Mutating an antibody against a YbaK domain protein

The target is a YbaK/aminoacyl-tRNA synthetase-associated domain-containing protein from Pseudomonadota.

Target sequence, whose residues carry no prefix: MAADVFDQLVALLNDAKAKFRVIEHEAEGRSEAISAIRGNRPDQAAKAMVLDVRGGGAGKRHVLAILPGNRKLDFTAVANLFEARKCGFASPDTAQELTGCVMGSVPPFSLNPALAIVVEEDLLGNDTLFFNAGRLDRSMELDTKDWLAVARPRIAKIAA

Starting antibody Fv, with heavy (H:) and light (L:) chains each numbered sequentially: VH: EVQLVESGGGLMRPGGSLKLSCAASGFTFSSYDMSWVRQTPEKRLEWVAYIFGGISLKYYADTEKGRFTISRDNAKNTLYLQLSSLKIEDTAMYYCVRLLGTWDGYRYWGQGTSVTVSS VL: DIKMTQSPSSMYASLGERVTFTCKASQDVNQQVSWFQQRPGKSPKTLIYRAEMLADGVPSRFSGSGSGQDYSLTISSLEYEDMGVYFCLQEFGFGFTFGGGTKLELK

Backbone model:
């Protein structure tokens, strides 16, 4: 049984007494386009990407990488962070299985114990973050300190 | 191998102050979050404070707010806890704990340093 | 503040038995629950994090499960070295709270 991810996030953030608001909009999953629709700067967008991290004796792992919407992943940096040989995108099927979300709607939270979460430290310079919240037609603006408290990510340099 | 060694505990009177230290080795200290947890004489575990690695952000338990200060010196690989306005109920074994978000959890605990507050 | 209710406060078991510890959170904690073992005279040792993930170096006879408000730790076959006190911890947000512990004694 999978609860609606959006509903789960709303409950989670309310339980944490986080400062956030819900933004309703037309369906859009692309980072640049959704930032224009929401009216935020691209570097305020928390882009969430599901990665495969393999090798180095650790076997196969999955990672949710969070970075500014206008930045690209440094796959080598992520591989090094996990002492792995290779890092790439997880398949769409694997990403949906791990997150319960369609591509473009993955929020910057790990709701699955098997999915580790890391964030690009440059994202943390923003007072608030914007992201699609489990649906392509729903986003959130969330206080960055409150996001850190709830998501509890590993902080690293993972953007190119 | 990860090592966390606390020091600076002792016997104090109420109202006193004390600074605890935790010497860290075997890992890149600046990359990890750190926390203090204490264990009362009744064996209850209580979280005290949390400090992020890499950013200037700290959190405190409500009961310790304003009396305790967590800090770190990344150049010396050392975590600190400044205890002020000590009360008898602050008597506990104080543990240094390494974390990395929720992925280590409270996995690596130090040996502890004992603080006793009595008249 | 989130309360973690841990019961029973003590239990007795024989070697080779299956033993289960429980914790109940006062609210949904998103599986952000850890379990610890403390042997007499020692500092706590983490067994389980994120409700179900086994910490490195912990024997596979330990397992964790749960979601929402209800969490458990299981030892599939009790060994002598497993005697001690077991604590749960919720790590949801920054109001971390521990359960009161369950002392495991040899029958």
């Amino acid at each position: 049984m999978a609860a609606d991810v959006f509903d789960q996030l709303v409950a989670l953030l309310n339980d944490a007494k986080a400062k956030f608001r819900v933004i309703e909009h037309e369906a859009e999953g692309r980072s640049e386009a959704i930032s224009a629709i929401r009216g935020n700067r691209p570097d305020q967008a928390a882009k969430a990407m599901v990665l495969d991290v393999r090798g180095g004796g650790a076997g196969k792992r999955h990672v949710l990488a969070i970075l500014p919407g206008n930045r690209k992943l440094d796959f080598t940096a992520v591989a090094n962070l996990f002492e792995a040989r290779k890092c790439g995108f997880a398949s769409p099927d694997t990403a949906q299985e791990l997150t319960g979300c369609v591509m473009g709607s993955v929020p910057p939270f790990s709701l699955n114990p098997a999915l580790a979460i890391v964030v690009e430290e440059d994202l943390l310079g923003n007072d608030t973050l914007f992201f699609n919240a489990g649906r392509l037609d729903r986003s959130m603006e969330l206080d960055t300190k409150d996001w850190l408290a709830v998501a509890r990510p590993r902080i690293a340099k993972i953007a190119a | 191998e990860v090592q966390l060694v606390e020091s600076g505990g002792g016997l104090m009177r109420p109202g006193g102050s004390l600074k605890l230290s935790c010497a860290a080795s075997g890992f890149t200290f600046s990359s990890y979050d750190m926390s203090w947890v204490r264990q009362t004489p009744e064996k209850r575990l209580e979280w005290v404070a949390y400090i992020f690695g890499g950013i200037s952000l700290k959190y405190y338990a409500d009961t310790e707010k304003g009396r305790f200060t967590i800090s770190r010196d990344n150049a010396k690989n050392t975590l600190y806890l400044q205890l002020s306005s000590l009360k008898i109920e602050d008597t506990a074994m104080y543990y240094c704990v390494r974390l990395l978000g929720t992925w280590d959890g409270y996995r690596y605990w130090g040996q502890g340093t004992s603080v006793t507050v009595s008249s | 503040d989130i309360k973690m209710t841990q019961s029973p406060s003590s239990m007795y078991a024989s070697l080779g038995e299956r033993v289960t510890f429980t914790c109940k959170a006062s609210q949904d904690v998103n599986q952000q629950v850890s379990w610890f073992q403390q042997r007499p005279g020692k500092s706590p040792k983490t067994l389980i994090y994120r409700a179900e993930m086994l910490a490195d170096g912990v024997p596979s006879r330990f397992s964790g499960s749960g979601s929402g408000q209800d969490y458990s730790l299981t030892i599939s076959s009790l060994e002598y070295e497993d005697m001690g006190v077991y604590f749960c911890l919720q790590e949801f947000g920054f109001g971390f709270t521990f359960g009161g512990g369950t002392k495991l004694e040899l029958k």

Every structure and binding outcome here is a computational estimate, and none has been measured.

Problem. What happens when L becomes Y at position H:99, in CDR-H3?

Solution. The mutation is expected to hurt badly. H:L99 only grazes target R152, and the mutant cannot be placed reliably on the target. That faint contact explains little, though the larger ring may disturb the loop. The starting design remains the parent, the best so far and the base for the next mutant.

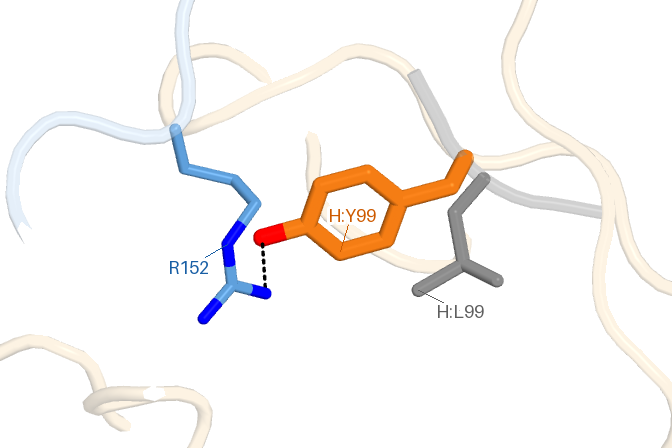
L to Y at H:99 beside target R152, with the old side chain gray, the new one orange and the target blue. Each close-up shows one of several predicted models, with close polar atoms joined by dashes; a bond that most other predictions lack is treated as absent in the text.

Problem. How does Y to P at position H:50, in CDR-H2, fare?

Solution. It is computed to be strongly unfavorable and is dropped. H:Y50 also makes only marginal contact with R152, yet the mutant has no dependable binding pose. Proline restricts the backbone and lacks an amide hydrogen, so it may distort the structure supporting the loop.

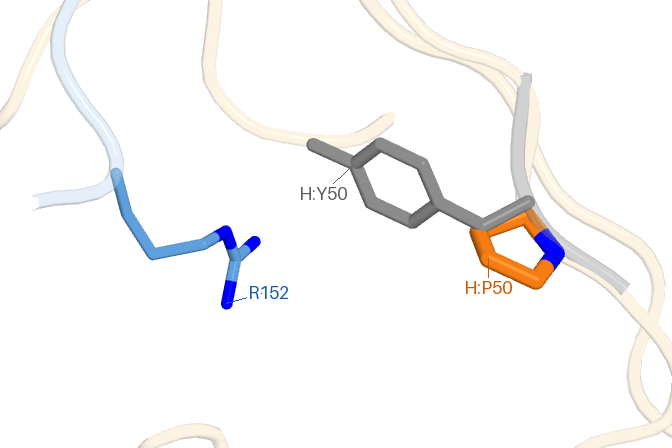
Y to P at H:50, overlaid on the parent's pose, with target R152.

Problem. Suppose G becomes M at position H:101, in CDR-H3. What follows?

Solution. Predicted binding suffers greatly, so glycine stays. The H:G101 backbone hydrogen-bonds to R152, whereas the mutant yields no trustworthy complex. Perhaps there is no room for a long side chain, or the loop needs a bend that glycine makes easily.

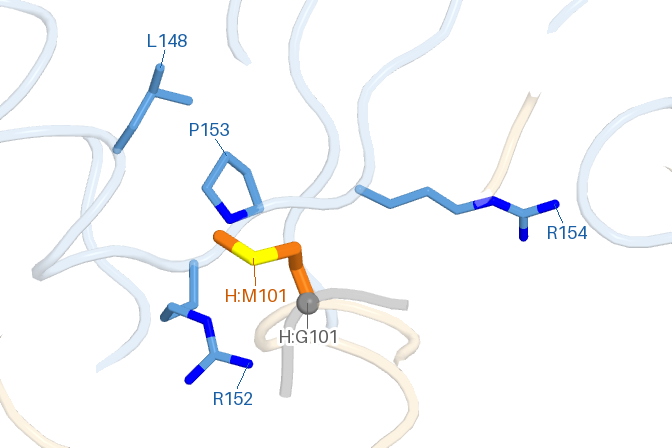
G to M at H:101, overlaid on the parent's pose, with target L148, R152, P153 and R154.

Problem. What about F to L at position H:52, in CDR-H2?

Solution. This is expected to hurt, and the parent stands. Phenylalanine lies against both L148 and I155, while leucine keeps only I155, probably covering too little of this hydrophobic patch. A new hydrogen bond from H:W103 to the A151 backbone and a salt bridge from H:D104 to R61 do not make up the loss.

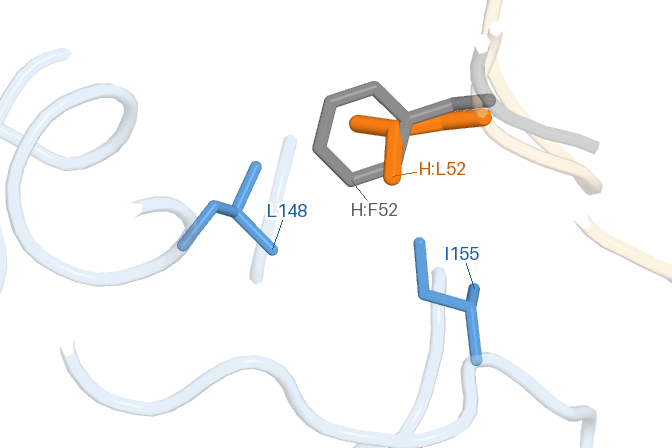
F to L at H:52, with target L148 and I155.

Problem. In CDR-H3, W becomes F at position H:103. How do the two aromatics compare?

Solution. Phenylalanine is computed to be unfavorable, so tryptophan remains. The indole spans S110, L115, A116 and I117, but the smaller ring retains only A116, and L:Q31 loses its contact with P113. This stretch of target appears to need the broader ring.

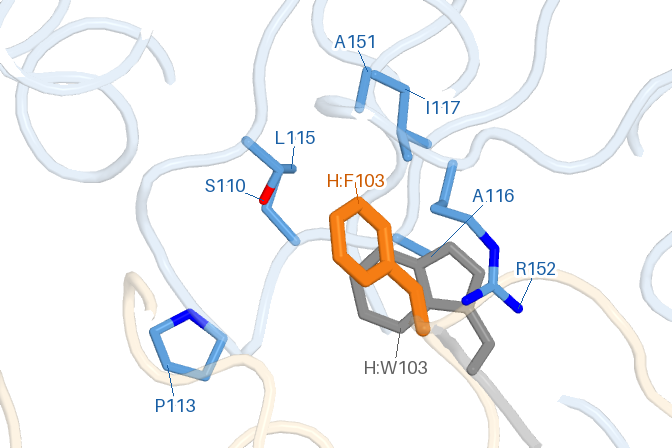
W to F at H:103, among target residues including S110, L115, A116 and I117.

Problem. Next door, what does T to A at position H:102 do?

Solution. It is expected to help, and this mutant becomes the parent. Both residues rest against R152 and share a backbone-to-backbone hydrogen bond with it, so threonine's extra atoms seem dispensable. Elsewhere, H:W103 gains a hydrogen bond to the A151 backbone, while H:R107 comes near the similarly charged R152. The smaller side chain may let the loop settle better despite that repulsion.

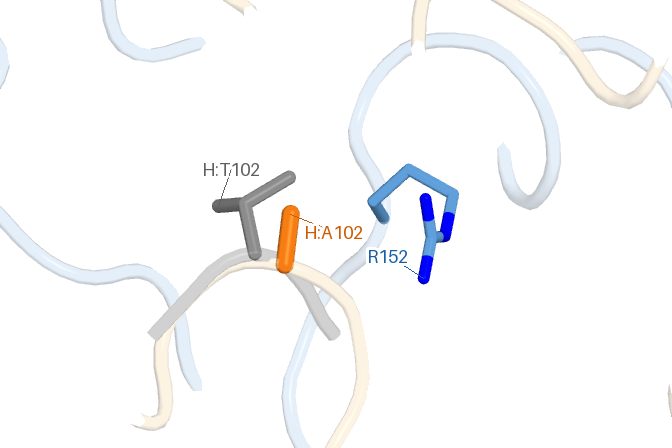
T to A at H:102, with target R152.

Problem. Back in CDR-H2, what comes of L to K at position H:57?

Solution. The change is computed to be highly unfavorable and is discarded. Leucine lies against K145, whereas lysine merely brushes L148, plausibly pushed away by the positive charge of K145. H:I55 loses L124, H:G101 loses its hydrogen bond to R152, and H:A102 stops packing against R152. New salt bridges from H:D104 to R61 and R154 do not compensate.

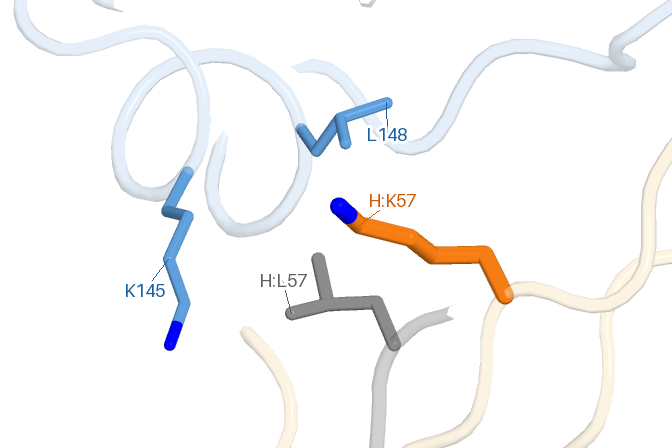
L to K at H:57, with target K145 and L148.

Problem. In the same loop, how does I to A at position H:55 turn out?

Solution. It is expected to hurt severely, so isoleucine is kept. H:I55 bridges the hydrophobic L124 and I155, while alanine scarcely reaches I155. The contacts of H:L57 with K145, H:G101 with R152 and H:W103 with A116 also go, although H:W103 gains a hydrogen bond to the S110 backbone and H:D104 pairs with R61. Isoleucine's bulk probably anchors this side of the interface.

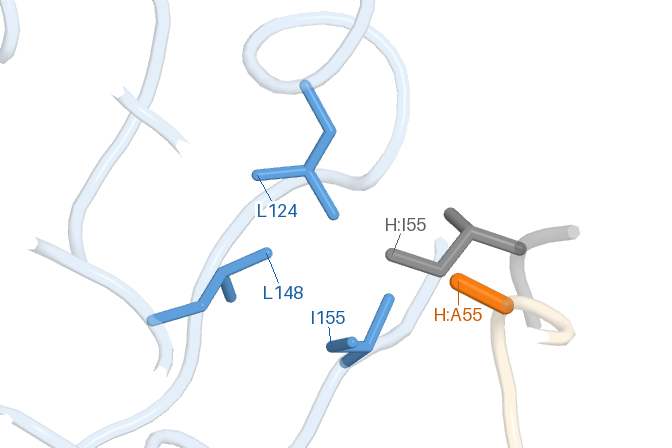
I to A at H:55, with target L124, L148 and I155.

Problem. Turning to CDR-L1, what is the effect of N to H at position L:30?

Solution. The mutation is computed to be favorable and joins H:A102 in the parent. Asparagine packs against L12. Histidine keeps that contact and adds both packing and a hydrogen bond with D15, so a polar ring seems well suited to this partly hydrophobic, partly acidic helix. The negatively charged L:D28 now also sits near D15.

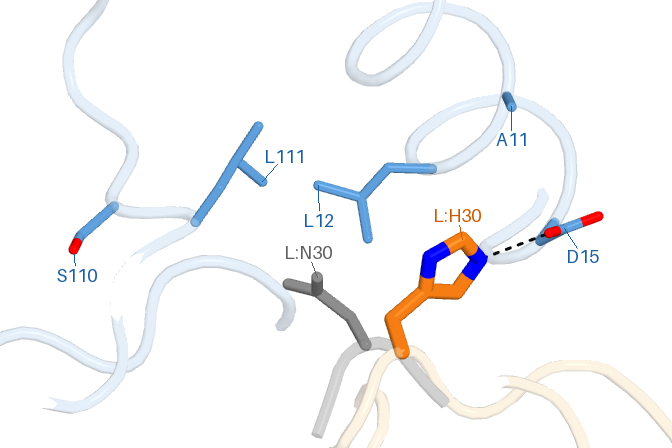
N to H at L:30, with target residues including A11, L12 and D15.

Problem. What, then, of D to L at position L:28, also in CDR-L1?

Solution. Little change is expected, and the parent keeps aspartate. Leucine replaces the close approach of two negative charges with packing against D15. That sounds useful, but the repulsion may be weak to begin with, perhaps screened by water.

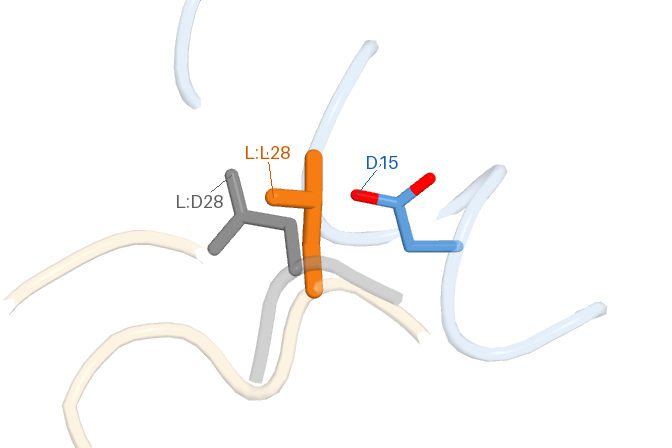
D to L at L:28, with target D15.

Problem. Further along that loop, Q becomes Y at position L:32. What is the result?

Solution. This is expected to help, and it is carried forward. Both residues hydrogen-bond to the V150 backbone, but tyrosine also lies against R152. Aromatic rings pair well with arginine's flat, charged group, so the likely benefit is added packing with no hydrogen bond sacrificed.

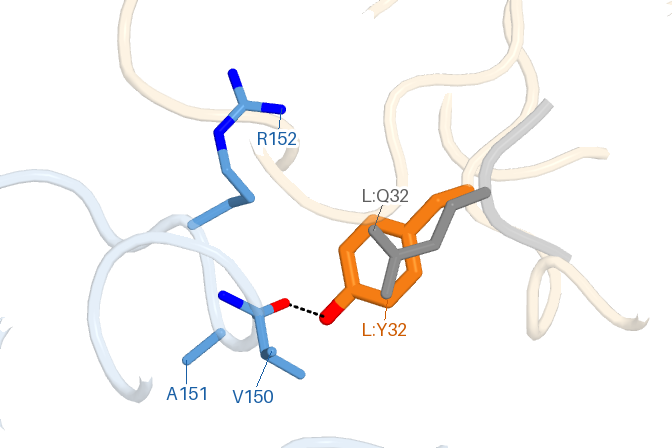
Q to Y at L:32, with target V150, A151 and R152.

Problem. In CDR-L2, how does E to I at position L:52 compare with the parent?

Solution. It is computed to be roughly neutral and is not adopted. Either side chain packs against P113, and the mutant loses a hydrogen bond from L:R50 to the S110 backbone. Any advantage of a nonpolar neighbor for proline may be offset by that loss.

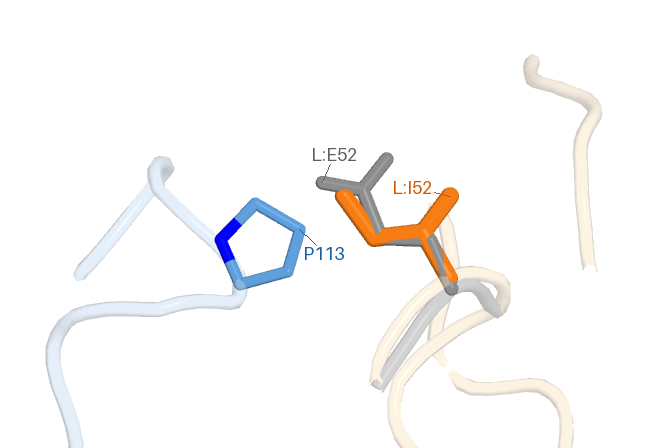
E to I at L:52, with target P113.

Problem. What does F to Y at position L:94, in CDR-L3, bring?

Solution. Predicted binding is about the same, so phenylalanine stays. It packs against A149 and R152. Tyrosine keeps A149, gives up R152, and hydrogen-bonds to the K145 and D146 backbones and the D146 side chain, while H:G101 regains a backbone bond to R152. The new bonds may only repay the lost packing and the cost of stripping water from polar groups.

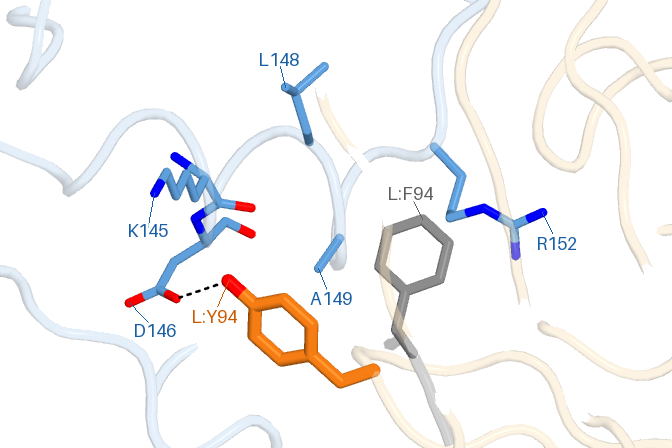
F to Y at L:94, with target K145, D146, L148, A149 and R152.

Problem. And if Y becomes N at position H:106, in CDR-H3?

Solution. No appreciable effect is expected, and the parent is unchanged. Neither residue touches the target consistently, which probably explains why so different a side chain is tolerated.

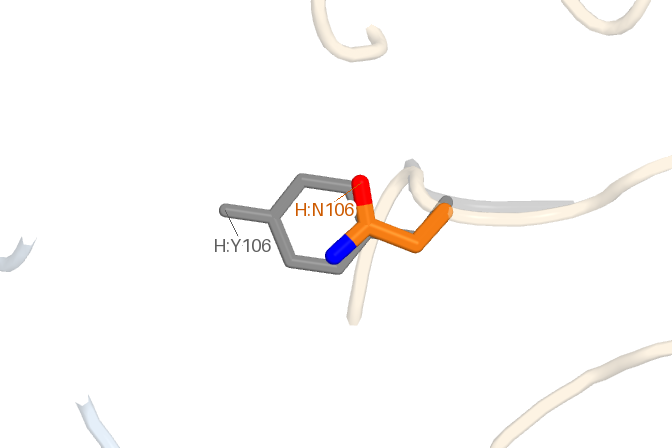
Y to N at H:106, with no target residue near enough to draw.

Problem. Where does A to S at position L:55, in CDR-L2, lead?

Solution. The mutant is computed to be on a par with the parent and is set aside. Neither alanine nor serine makes lasting contact with the target, so the added hydroxyl has no evident partner there.

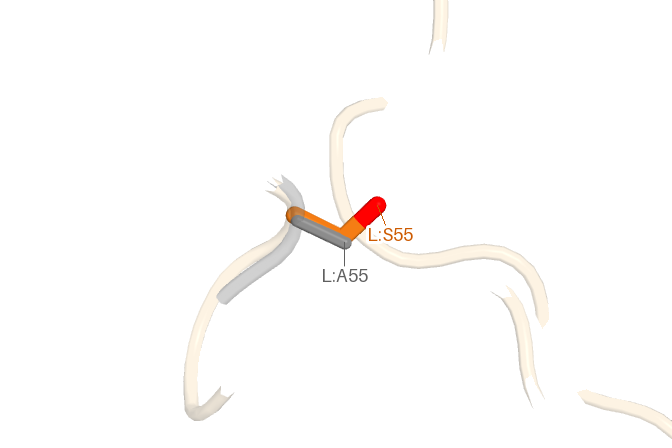
A to S at L:55, with no target residue close enough to show.

The best design overall combines T to A at H:102, N to H at L:30 and Q to Y at L:32. It is predicted to bind far better than the start, with a confidently modelled interface.

Its sequence: VH: EVQLVESGGGLMRPGGSLKLSCAASGFTFSSYDMSWVRQTPEKRLEWVAYIFGGISLKYYADTEKGRFTISRDNAKNTLYLQLSSLKIEDTAMYYCVRLLGAWDGYRYWGQGTSVTVSS VL: DIKMTQSPSSMYASLGERVTFTCKASQDVHQYVSWFQQRPGKSPKTLIYRAEMLADGVPSRFSGSGSGQDYSLTISSLEYEDMGVYFCLQEFGFGFTFGGGTKLELK

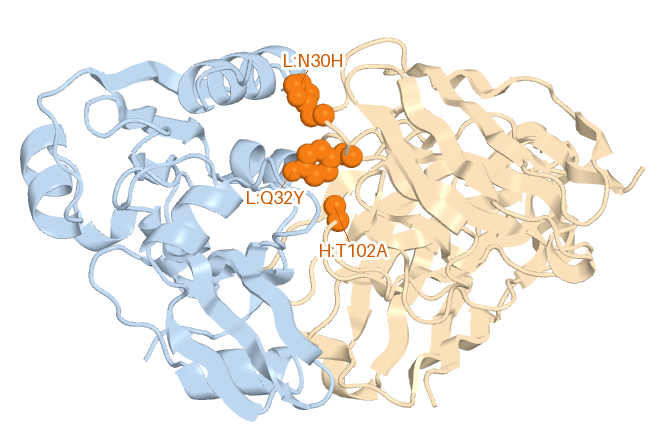
The final complex, with the target pale blue, the antibody pale orange and the mutated side chains as orange spheres.

What, then, does this target want? The predictions favor large hydrophobic side chains in two places: H:F52 and H:I55 over L124, L148 and I155, and H:W103 along the stretch from S110 to I117. They also favor surrounding R152, with backbone hydrogen bonding from a small H:A102, a salt bridge from L:E91 and aromatic packing from L:Y32, L:F94 and L:F96, although L:E91 and L:F96 are untested by mutation. Beside L12 and D15, they prefer histidine at L:30, which both packs and hydrogen-bonds.

The predictions argue against shrinking the hydrophobic anchors, placing lysine at H:57 near K145, and introducing tyrosine at H:99, methionine at H:101 or proline at H:50. Trading one contact for another, or changing residues away from the target, tends to make little difference. The favored mutations keep a position's existing contacts while the interface gains new ones.